# Swapping side chains in a nanobody against a formaldehyde-activating enzyme domain

A histidine stood out at this site, set on a helix among small threonines and alanines, with a tyrosine and arginines a few turns away. It belonged to the target, a formaldehyde-activating enzyme domain-containing protein from Pseudomonadota. All structures and binding changes here came from a model that predicts a complex and rates its interface, not from measurement.

Target sequence: MQMYIGEGFAGNGVNAAHINIMIGPRDGVVGQAFAASLASPSQGHCPFIVVIKPNVAAKPMTLYVNKAEIRSELHGRATWGASQAAVAKAVAEALLANLFPPEAEDDWCIITANWVNIDCDDIDEVYRNNYRACTTALHAAMAKTPKRDQLTHALTQLSNPFFTPKA

Starting nanobody: QVQLQESGGGLVQAGGSLRLSCAASGSSESIFLTGWYRQAPGKLRELVAAIDDDDYEFYADSVKGRFTISRDNAKNTVYLQMNSLKAEDTAVYYCNAYFQLKKEGKLYWGQGTQVTVSS

Backbone model:
């Protein structure tokens, strides 16, 4: 398998977390995207490698791609601070739990694409939501969920944080 | 203090079934993901199955179709129904659970329960 893809969501409102991830070998399609994204920042979007603490990166090496342009000091602290910390914790715990194959520690990489709402107002809630969302996304990616029967069930209760069809 | 207690392990003949339980205690916070892992002698611990608080099920390829994970929120317990057991399923089975606590989430592990499948 060259690429695992996962999605996770947690929380409500302006402090909710929405995380998309790609996981795979450094010498494959995920590695190519990792390298390209790290080398090519754009206005308001500066991808960075996620750390548990300065000089201690999470493993597998994880690139954080912010989907929302950074617009304020608080938004920046929520993104570069709280959301990064949450992702770092989730990835490190997953590695230590052996969610990934053993070769993944040094030979795979992860790309997370995260949306932190510009109107977020509770950095601790952003941290908690991003941790839960990332943990869920990592498991979904490695287990290749949802399955067909889960899709069928979910269609009976279609919704997202911004829209629920009327019954 | 959060504690996880596995039960239901034992000796079973190949082709048989066992049901493992993972009961959580010591916290008023919600579990948002519970997983079953196993470690066979001389091997690394590996994911078997997981279930989240929306009942989204995750399975390793090696057990898909044979094992079923479920939860009972009233008892704060997650179950692993293991059918069509094979010798290679012999391992210590551990549960873990992610809790969303007020300040930060945490991952906790149980102590493990032995499953032995005889031919």
């Amino acid at each position: 398998m060259q690429m695992y893809i996962g999605e996770g969501f947690a929380g409500n409102g302006v402090n909710a977390a929405h995380i998309n991830i790609m996981i795979g070998p450094r010498d494959g399609v995920v590695g190519q995207a990792f390298a390209a994204s790290l080398a090519s920042p754009s206005q308001g979007h500066c991808p960075f490698i996620v750390v548990i603490k300065p000089n201690v990166a999470a493993k597998p090496m994880t690139l954080y791609v912010n989907k929302a342009e950074i617009r304020s000091e608080l938004h920046g602290r929520a993104t570069w601070g709280a959301s990064q910390a949450a992702v770092a914790k989730a990835v490190a715990e997953a590695l230590l739990a052996n969610l990934f194959p053993p070769e993944a520690e040094d030979d795979w990489c992860i790309i997370t694409a995260n949306w932190v709402n510009i109107d977020c107002d509770d950095i601790d809630e952003v941290y908690r939501n991003n941790y839960r969302a990332c943990t869920t996304a990592l498991h979904a990616a490695m287990a290749k969920t949802p399955k067909r029967d889960q899709l069928t069930h979910a269609l009976t209760q279609l919704s997202n944080p911004f829209f629920t069809p009327k019954a | 203090q959060v504690q996880l207690q596995e039960s239901g392990g034992g000796l079973v003949q190949a082709g048989g079934s066992l049901r493992l339980s993972c009961a959580a205690s010591g916290s008023s916070e919600s579990i948002f993901l519970t997983g079953w892992y196993r470690q066979a002698p001389g091997k690394l611990r590996e994911l078997v199955a997981a279930i989240d608080d929306d009942d989204y099920e995750f399975y390793a390829d090696s057990v898909k179709g044979r094992f079923t994970i479920s939860r009972d929120n009233a008892k704060n317990t997650v179950y692993l129904q293991m059918n069509s057991l094979k010798a290679e399923d012999t391992a210590v089975y551990y549960c873990n659970a992610y809790f969303q606590l007020k300040k930060e989430g945490k991952l906790y592990w149980g102590q493990g329960t032995q499953v032995t499948v005889s031919s």

Numbering runs sequentially along each chain, not by an antibody scheme. At the start, the binder's CDR loops covered the target from Tyr127 past that histidine, His139, to Gln150, while its framework lay against the target's Leu96, Ala97, Asn98 and Pro102. Every swap was in the binder, and each round was compared with the baseline, the best design up to that point.

Round 1. Tyrosine 56 to arginine, tyrosine 98 to histidine and lysine 106 to glutamate left predicted binding about level, and the baseline stayed. In CDR3, His98 hydrogen-bonded to the target's Tyr131 but no longer reached His139, while Glu106 gained a salt bridge to the target's Lys89. Arg56 lost the tyrosine's packing against the target's Thr145 and Gln150. Gains and losses may have cancelled.

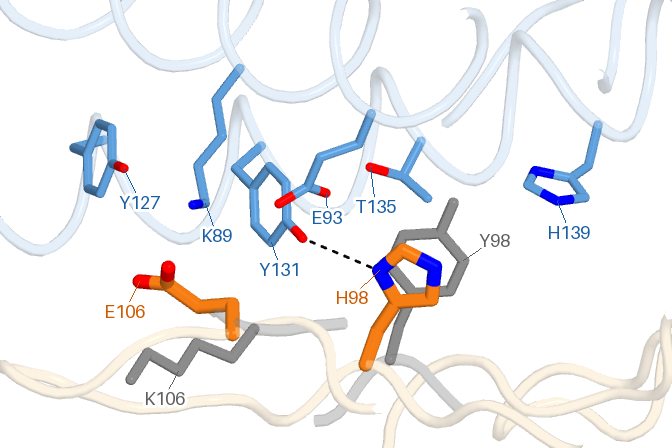
Tyrosine 98 to histidine and lysine 106 to glutamate, with old side chains gray, new ones orange, and target residues including Lys89, Tyr131 and His139 blue. Here and below, any dashes link polar atoms that lie close in one sampled model; the text goes by what most predictions agree on, which may be fewer bonds.

Round 2. With phenylalanine 32 to tyrosine, aspartate 52 to leucine and glutamate 57 to aspartate, the design underperformed badly in silico. Phe32, in CDR1, had rested on the target's Tyr131, Arg132 and Thr135. In CDR2, Asp52 had grazed the target's Thr136, and the Glu57 backbone had bonded to its Gln150. The variant could not be placed reliably, so its contacts offered no explanation.

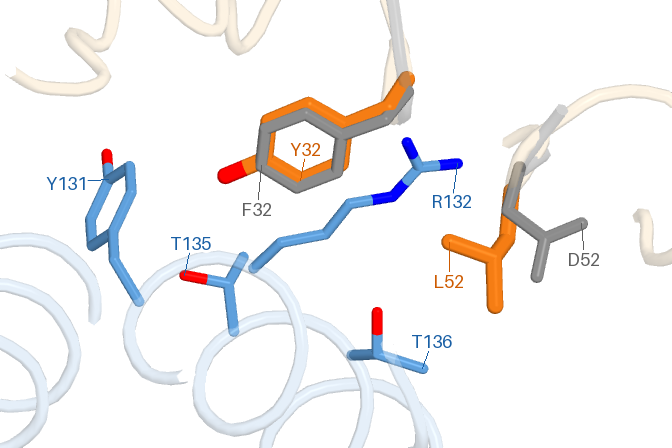
Phenylalanine 32 to tyrosine and aspartate 52 to leucine, beside the target's Tyr131, Arg132, Thr135 and Thr136.

Round 3. Alanine 50 to serine and lysine 103 to arginine made little difference in silico and were not kept. Ala50 had only brushed the target's His139, and serine found no lasting partner. Arg103 kept the lysine's charge and its glancing contact with the target's Tyr127 and Arg128, so both looked like mild changes at marginal contacts.

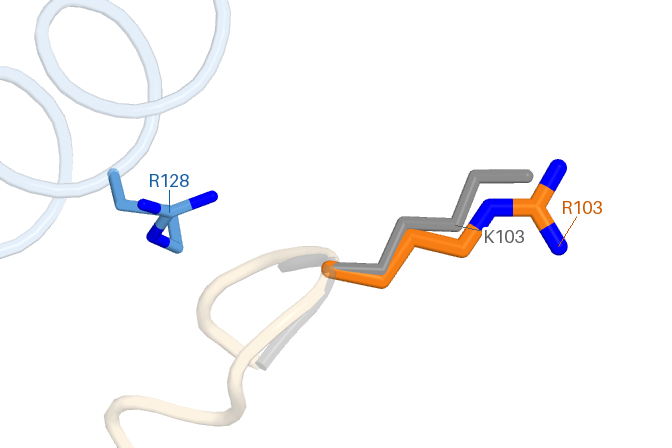
Lysine 103 to arginine, near the target's Arg128.

Round 4. Swapping phenylalanine 32 to serine, leucine 33 to asparagine and tyrosine 98 to alanine gave a far poorer predicted binder. The original side chains had together covered the target helix from Tyr131 to His139. No trustworthy complex emerged, plausibly because small or polar replacements removed too much nonpolar surface.

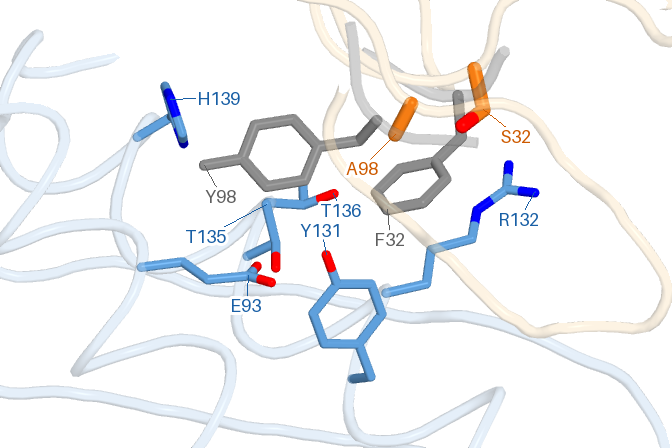
Tyrosine 98 to alanine and phenylalanine 32 to serine, overlaid on the baseline pose by the target's Tyr131, Thr135 and His139.

Round 5. Leucine 33 to isoleucine and tyrosine 56 to arginine outperformed the baseline in silico, and both were carried forward. Leu33 had leaned on the target's His139, whereas isoleucine, which branches nearer the backbone, also met Thr135 and Thr136. Arg56 held the target's Gln150 but gave up Thr145. Fuller packing at 33 was a reasonable explanation, though neither swap was tested alone.

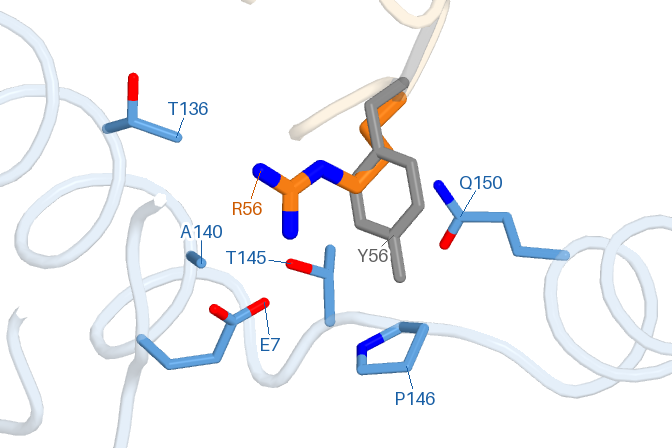
Tyrosine 56 to arginine, with target residues including Thr145 and Gln150.

Round 6. Isoleucine 33 to methionine with glutamate 104 to aspartate produced a better predicted binder, which became the baseline. The flexible methionine stayed against the target's Thr135 and His139 but left Thr136. The shorter Asp104 lost the glutamate's salt bridge to the target's Lys89 and hydrogen bond to Tyr127. Elsewhere, the binder's Leu101 and Leu107 settled onto the target's Arg128 and Ala97, respectively, but the contacts did not clearly explain the gain.

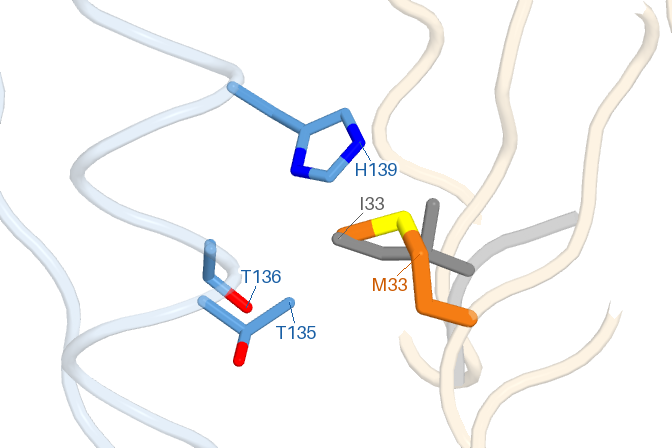
Isoleucine 33 to methionine, against the target's Thr135, Thr136 and His139.

Round 7. Phenylalanine 32 to aspartate and phenylalanine 58 to threonine underperformed by a wide margin in silico. Phe58, in CDR2, had spread over the target's His139, Ala140, Ala143 and Thr145, where small side chains leave room for a ring. The model found no convincing arrangement, perhaps because short polar groups could not replace aromatic packing.

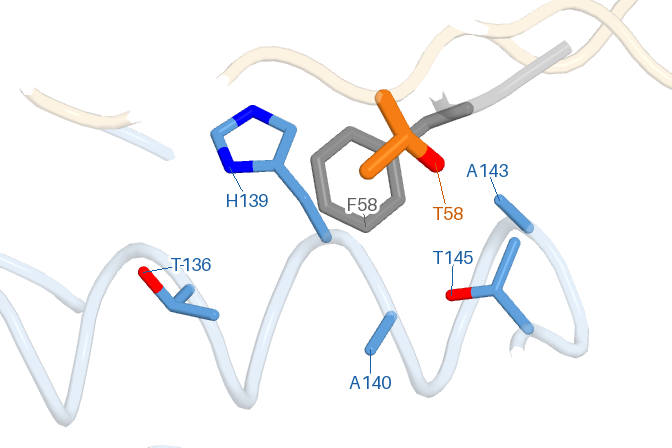
Phenylalanine 58 to threonine, facing the target's His139, Ala140, Ala143 and Thr145.

Round 8. After alanine 50 to phenylalanine and glycine 105 to tyrosine, the design was a poorer predicted binder. Gly105 had lacked a stable contact, while Tyr105 lay against the target's Arg128, Tyr131 and Arg132. Phe50 pressed onto the target's His139 and Ala143, and the binder's Phe58 lost its hold on His139 and Ala140. The new ring at 50 may have crowded out a useful neighbour.

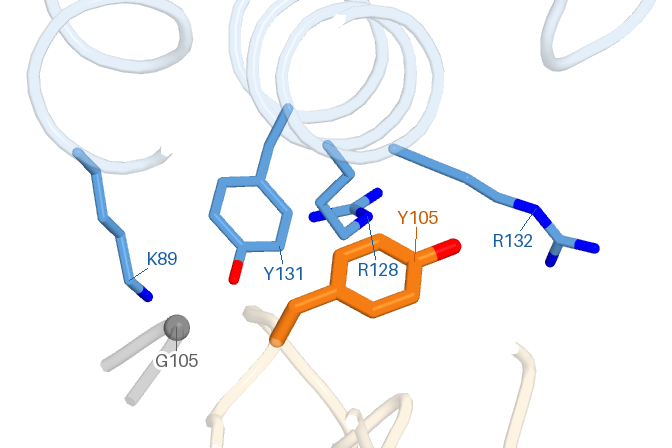
Glycine 105 to tyrosine, with the old binder laid onto the new pose, by the target's Lys89, Arg128, Tyr131 and Arg132.

Round 9. Phenylalanine 32 to tyrosine plus aspartate 53 to glycine made a much poorer predicted binder. Both original residues had engaged the target's Arg132, Phe32 through packing and Asp53 through a salt bridge from CDR2. Without a dependable structure, the effects of the added hydroxyl and the missing charge could not be separated.

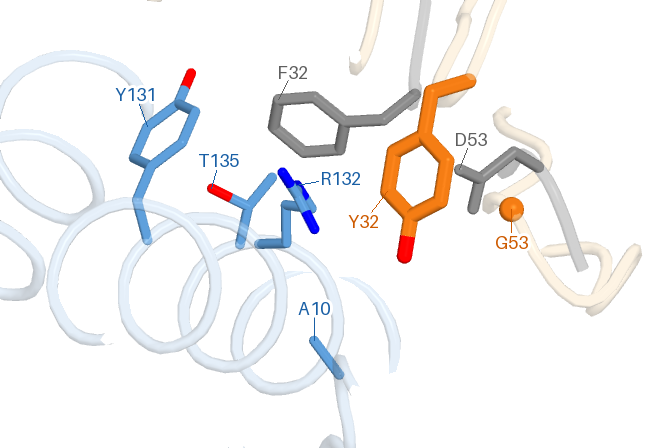
Phenylalanine 32 to tyrosine and aspartate 53 to glycine, around the target's Tyr131, Arg132 and Thr135.

Round 10. The design carrying phenylalanine 32 to glutamine and methionine 33 to glutamine underperformed severely in silico. These CDR1 residues had flanked the target's Thr135, and the variant's placement was uncertain. Glutamine is about as long as methionine, but its amide is costly to bury without hydrogen-bond partners, which may have contributed.

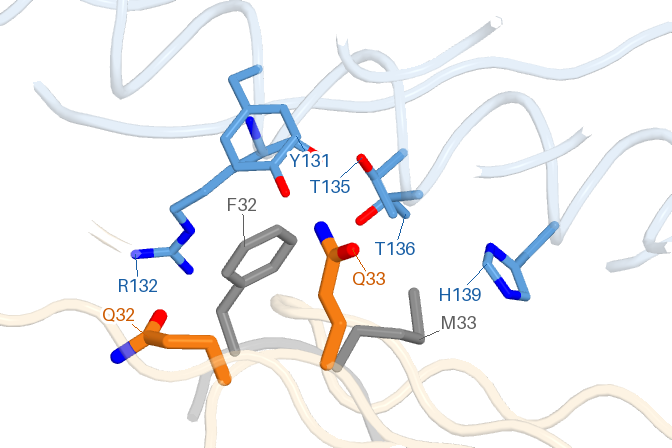
Methionine 33 and phenylalanine 32 to glutamine, overlaid on the baseline pose near the target's Arg132, Thr135 and His139.

Round 11. Aspartate 53 to serine and glutamate 57 to aspartate yielded a far poorer predicted binder. Ser53 still hydrogen-bonded to the target's Arg132, but the salt bridge was gone. Asp57 gained a hydrogen bond to the target's Gln150, which the glutamate had only skimmed. Losing the charge pair seemed the likelier cause, although CDR3 also lost contacts with the target's Arg128.

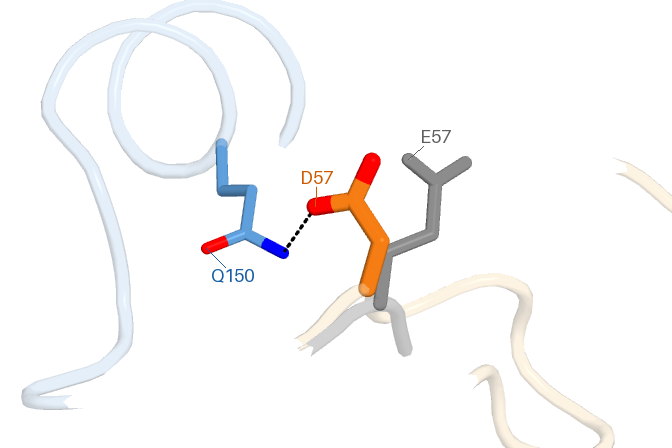
Glutamate 57 to aspartate, next to the target's Gln150.

Round 12. In silico, phenylalanine 58 to leucine with phenylalanine 99 to glycine greatly underperformed. Leu58 retained the target's His139 and Ala143 but fell short of Ala140 and Thr145. Phe99 had hardly met the target, yet glycine there could have loosened CDR3, where the packing of Leu101 and Leu107 changed. Either swap might have been responsible.

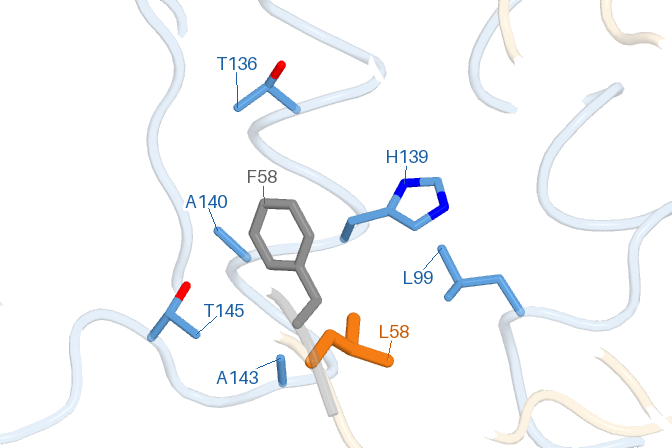
Phenylalanine 58 to leucine, over the target's His139, Ala140, Ala143 and Thr145.

Round 13. Combining phenylalanine 32 to tyrosine, methionine 33 to threonine and tyrosine 98 to leucine gave a much poorer predicted binder. Each original residue had touched the target's Thr135, and no reliable complex was obtained. Tyrosine at 32 had now accompanied three large losses, hinting that its hydroxyl fitted poorly, though always alongside other swaps.

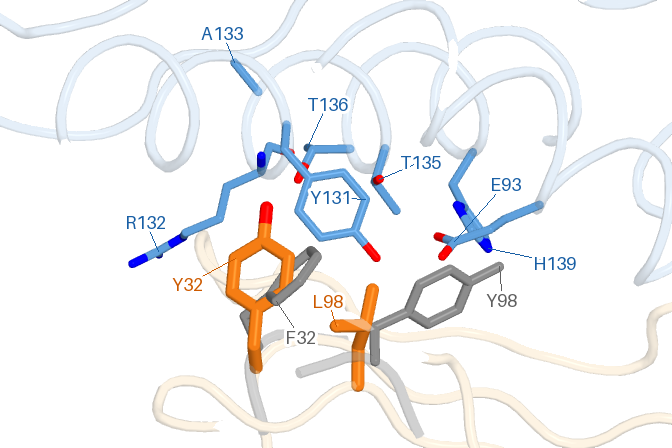
Phenylalanine 32 to tyrosine and tyrosine 98 to leucine, overlaid on the baseline pose by the target's Glu93, Arg132, Thr135 and His139.

Round 14. Phenylalanine 58 to asparagine and tyrosine 98 to phenylalanine underperformed heavily in silico. The first put a small amide where a ring had covered the target's Ala140 and Ala143. The second removed the hydroxyl from a ring beside the target's Glu93, Thr135 and His139. Asparagine was the harsher change chemically, but the pose was too uncertain to assign blame.

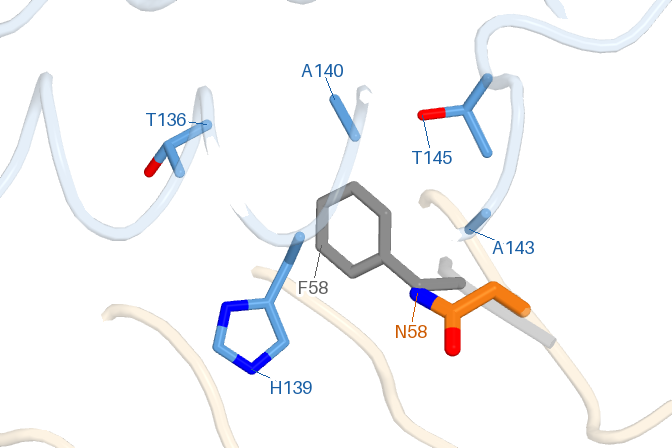
Phenylalanine 58 to asparagine, beside the target's His139, Ala140 and Ala143.

Round 15. Aspartate 53 to arginine and phenylalanine 58 to tyrosine resulted in a poorer predicted binder. Tyr58 covered the same target residues as phenylalanine had. Arg53 lay against the target's Arg132, putting like charges together where there had been a salt bridge, so repulsion was the more probable cause.

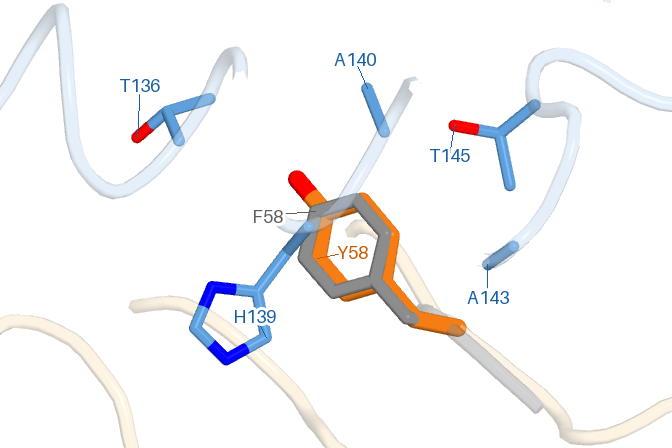
Phenylalanine 58 to tyrosine, against the target's His139, Ala140, Ala143 and Thr145.

Round 16. With aspartate 53 to asparagine, phenylalanine 58 to tyrosine and tyrosine 98 to lysine, the nanobody was a far poorer predicted binder. It could not be positioned with confidence. Neutralizing the partner of the target's Arg132 may have hurt, as may trading the ring on its Thr135 and His139 for a charged chain.

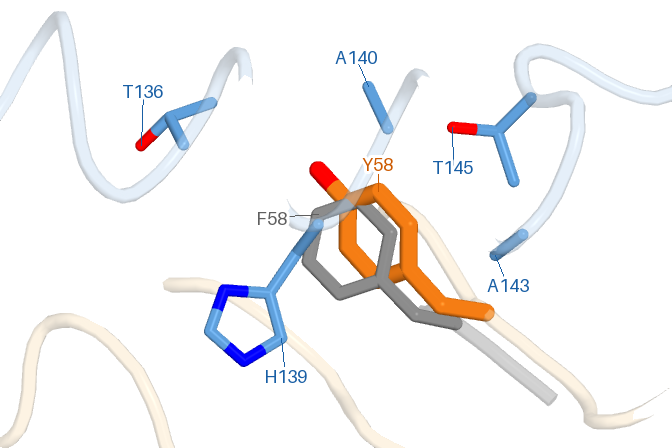
Phenylalanine 58 to tyrosine, with target residues including Thr136, His139 and Ala143.

Round 17. Aspartate 55 to leucine, tyrosine 59 to histidine and glycine 105 to tyrosine together outperformed the baseline in silico and were kept. Position 55 still had no regular partner, and 59 still only grazed the target's Ala143. Unlike glycine, Tyr105 nestled against the target's Arg128, Tyr131 and Arg132, with its backbone bonded to Lys89, and the binder's Asp104 formed a salt bridge to that lysine. These contacts plausibly helped. They had also appeared in round 8, which pointed to Phe50 as the trouble there, without proving it.

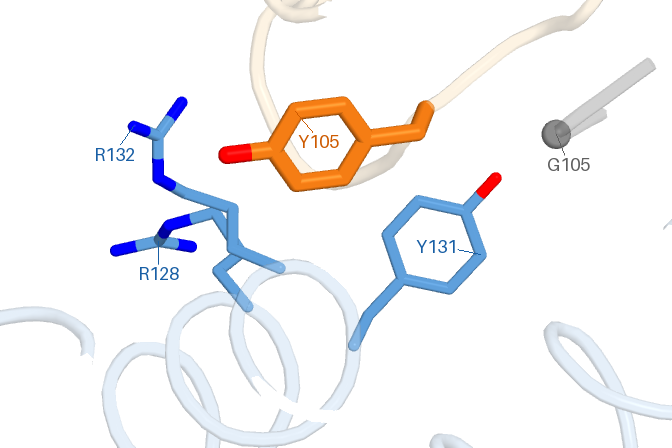
Glycine 105 to tyrosine, with the old binder laid onto the new pose, among the target's Arg128, Tyr131 and Arg132.

Round 18. Arginine 56 to glutamate and phenylalanine 58 to tyrosine roughly matched the baseline in silico and were not adopted. Arg56 had merely brushed the target's Thr136, and Glu56 hydrogen-bonded to its Gln150 without evident benefit. Tyr58 preserved the packing over the target's His139, Ala140 and Ala143, suggesting that either ring could serve.

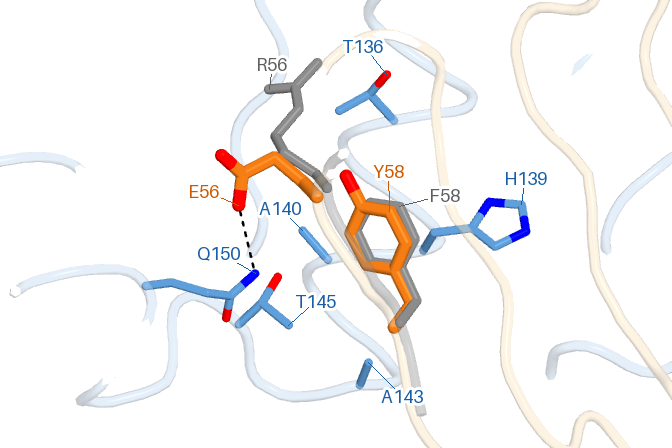
Phenylalanine 58 to tyrosine and arginine 56 to glutamate, near the target's His139, Ala143 and Gln150.

The best design overall came from round 17 and was a far better predicted binder than the start, with a confidently modelled interface. It carried Met33, Leu55, Arg56, His59, Asp104 and Tyr105.

Final nanobody: QVQLQESGGGLVQAGGSLRLSCAASGSSESIFMTGWYRQAPGKLRELVAAIDDDLREFHADSVKGRFTISRDNAKNTVYLQMNSLKAEDTAVYYCNAYFQLKKDYKLYWGQGTQVTVSS

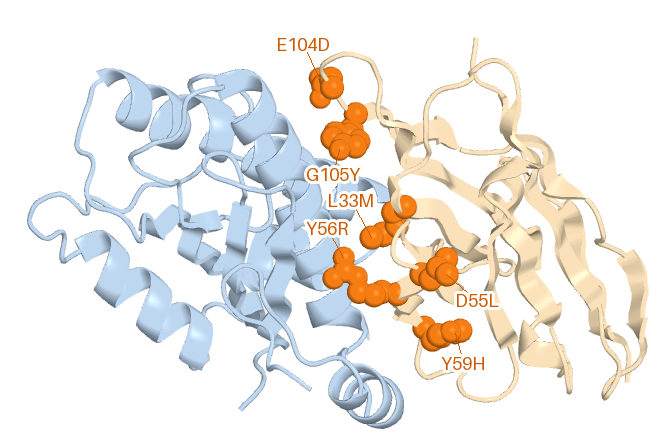
The whole final complex, with the target pale blue, the binder pale orange and side chains that differ from the start as orange spheres.

The predictions favored a binder that covered the target's His139 helix with nonpolar side chains and met nearby positive charges with acids. That meant phenylalanine at 32 against the target's Arg132 and Thr135, methionine or isoleucine at 33 and tyrosine at 98 beside its His139, and phenylalanine or tyrosine at 58 over its Ala140 and Ala143. Aspartate at 53 paired with the target's Arg132, while tyrosine at 105 added packing around its Tyr131. An acid at 104 could pair with the target's Lys89, though round 6 improved without that bridge. The framework's Tyr37, Leu44, Arg45 and Trp109 held the target's Leu96 to Pro102 stretch and were never varied.

The predictions disfavored designs with anything more polar than phenylalanine at 32, no ring at 58, no negative charge at 53, or a bulky ring at 50, while positions 56 and 103 looked tolerant. Since swaps always came in groups, these preferences were inferred from patterns across the rounds.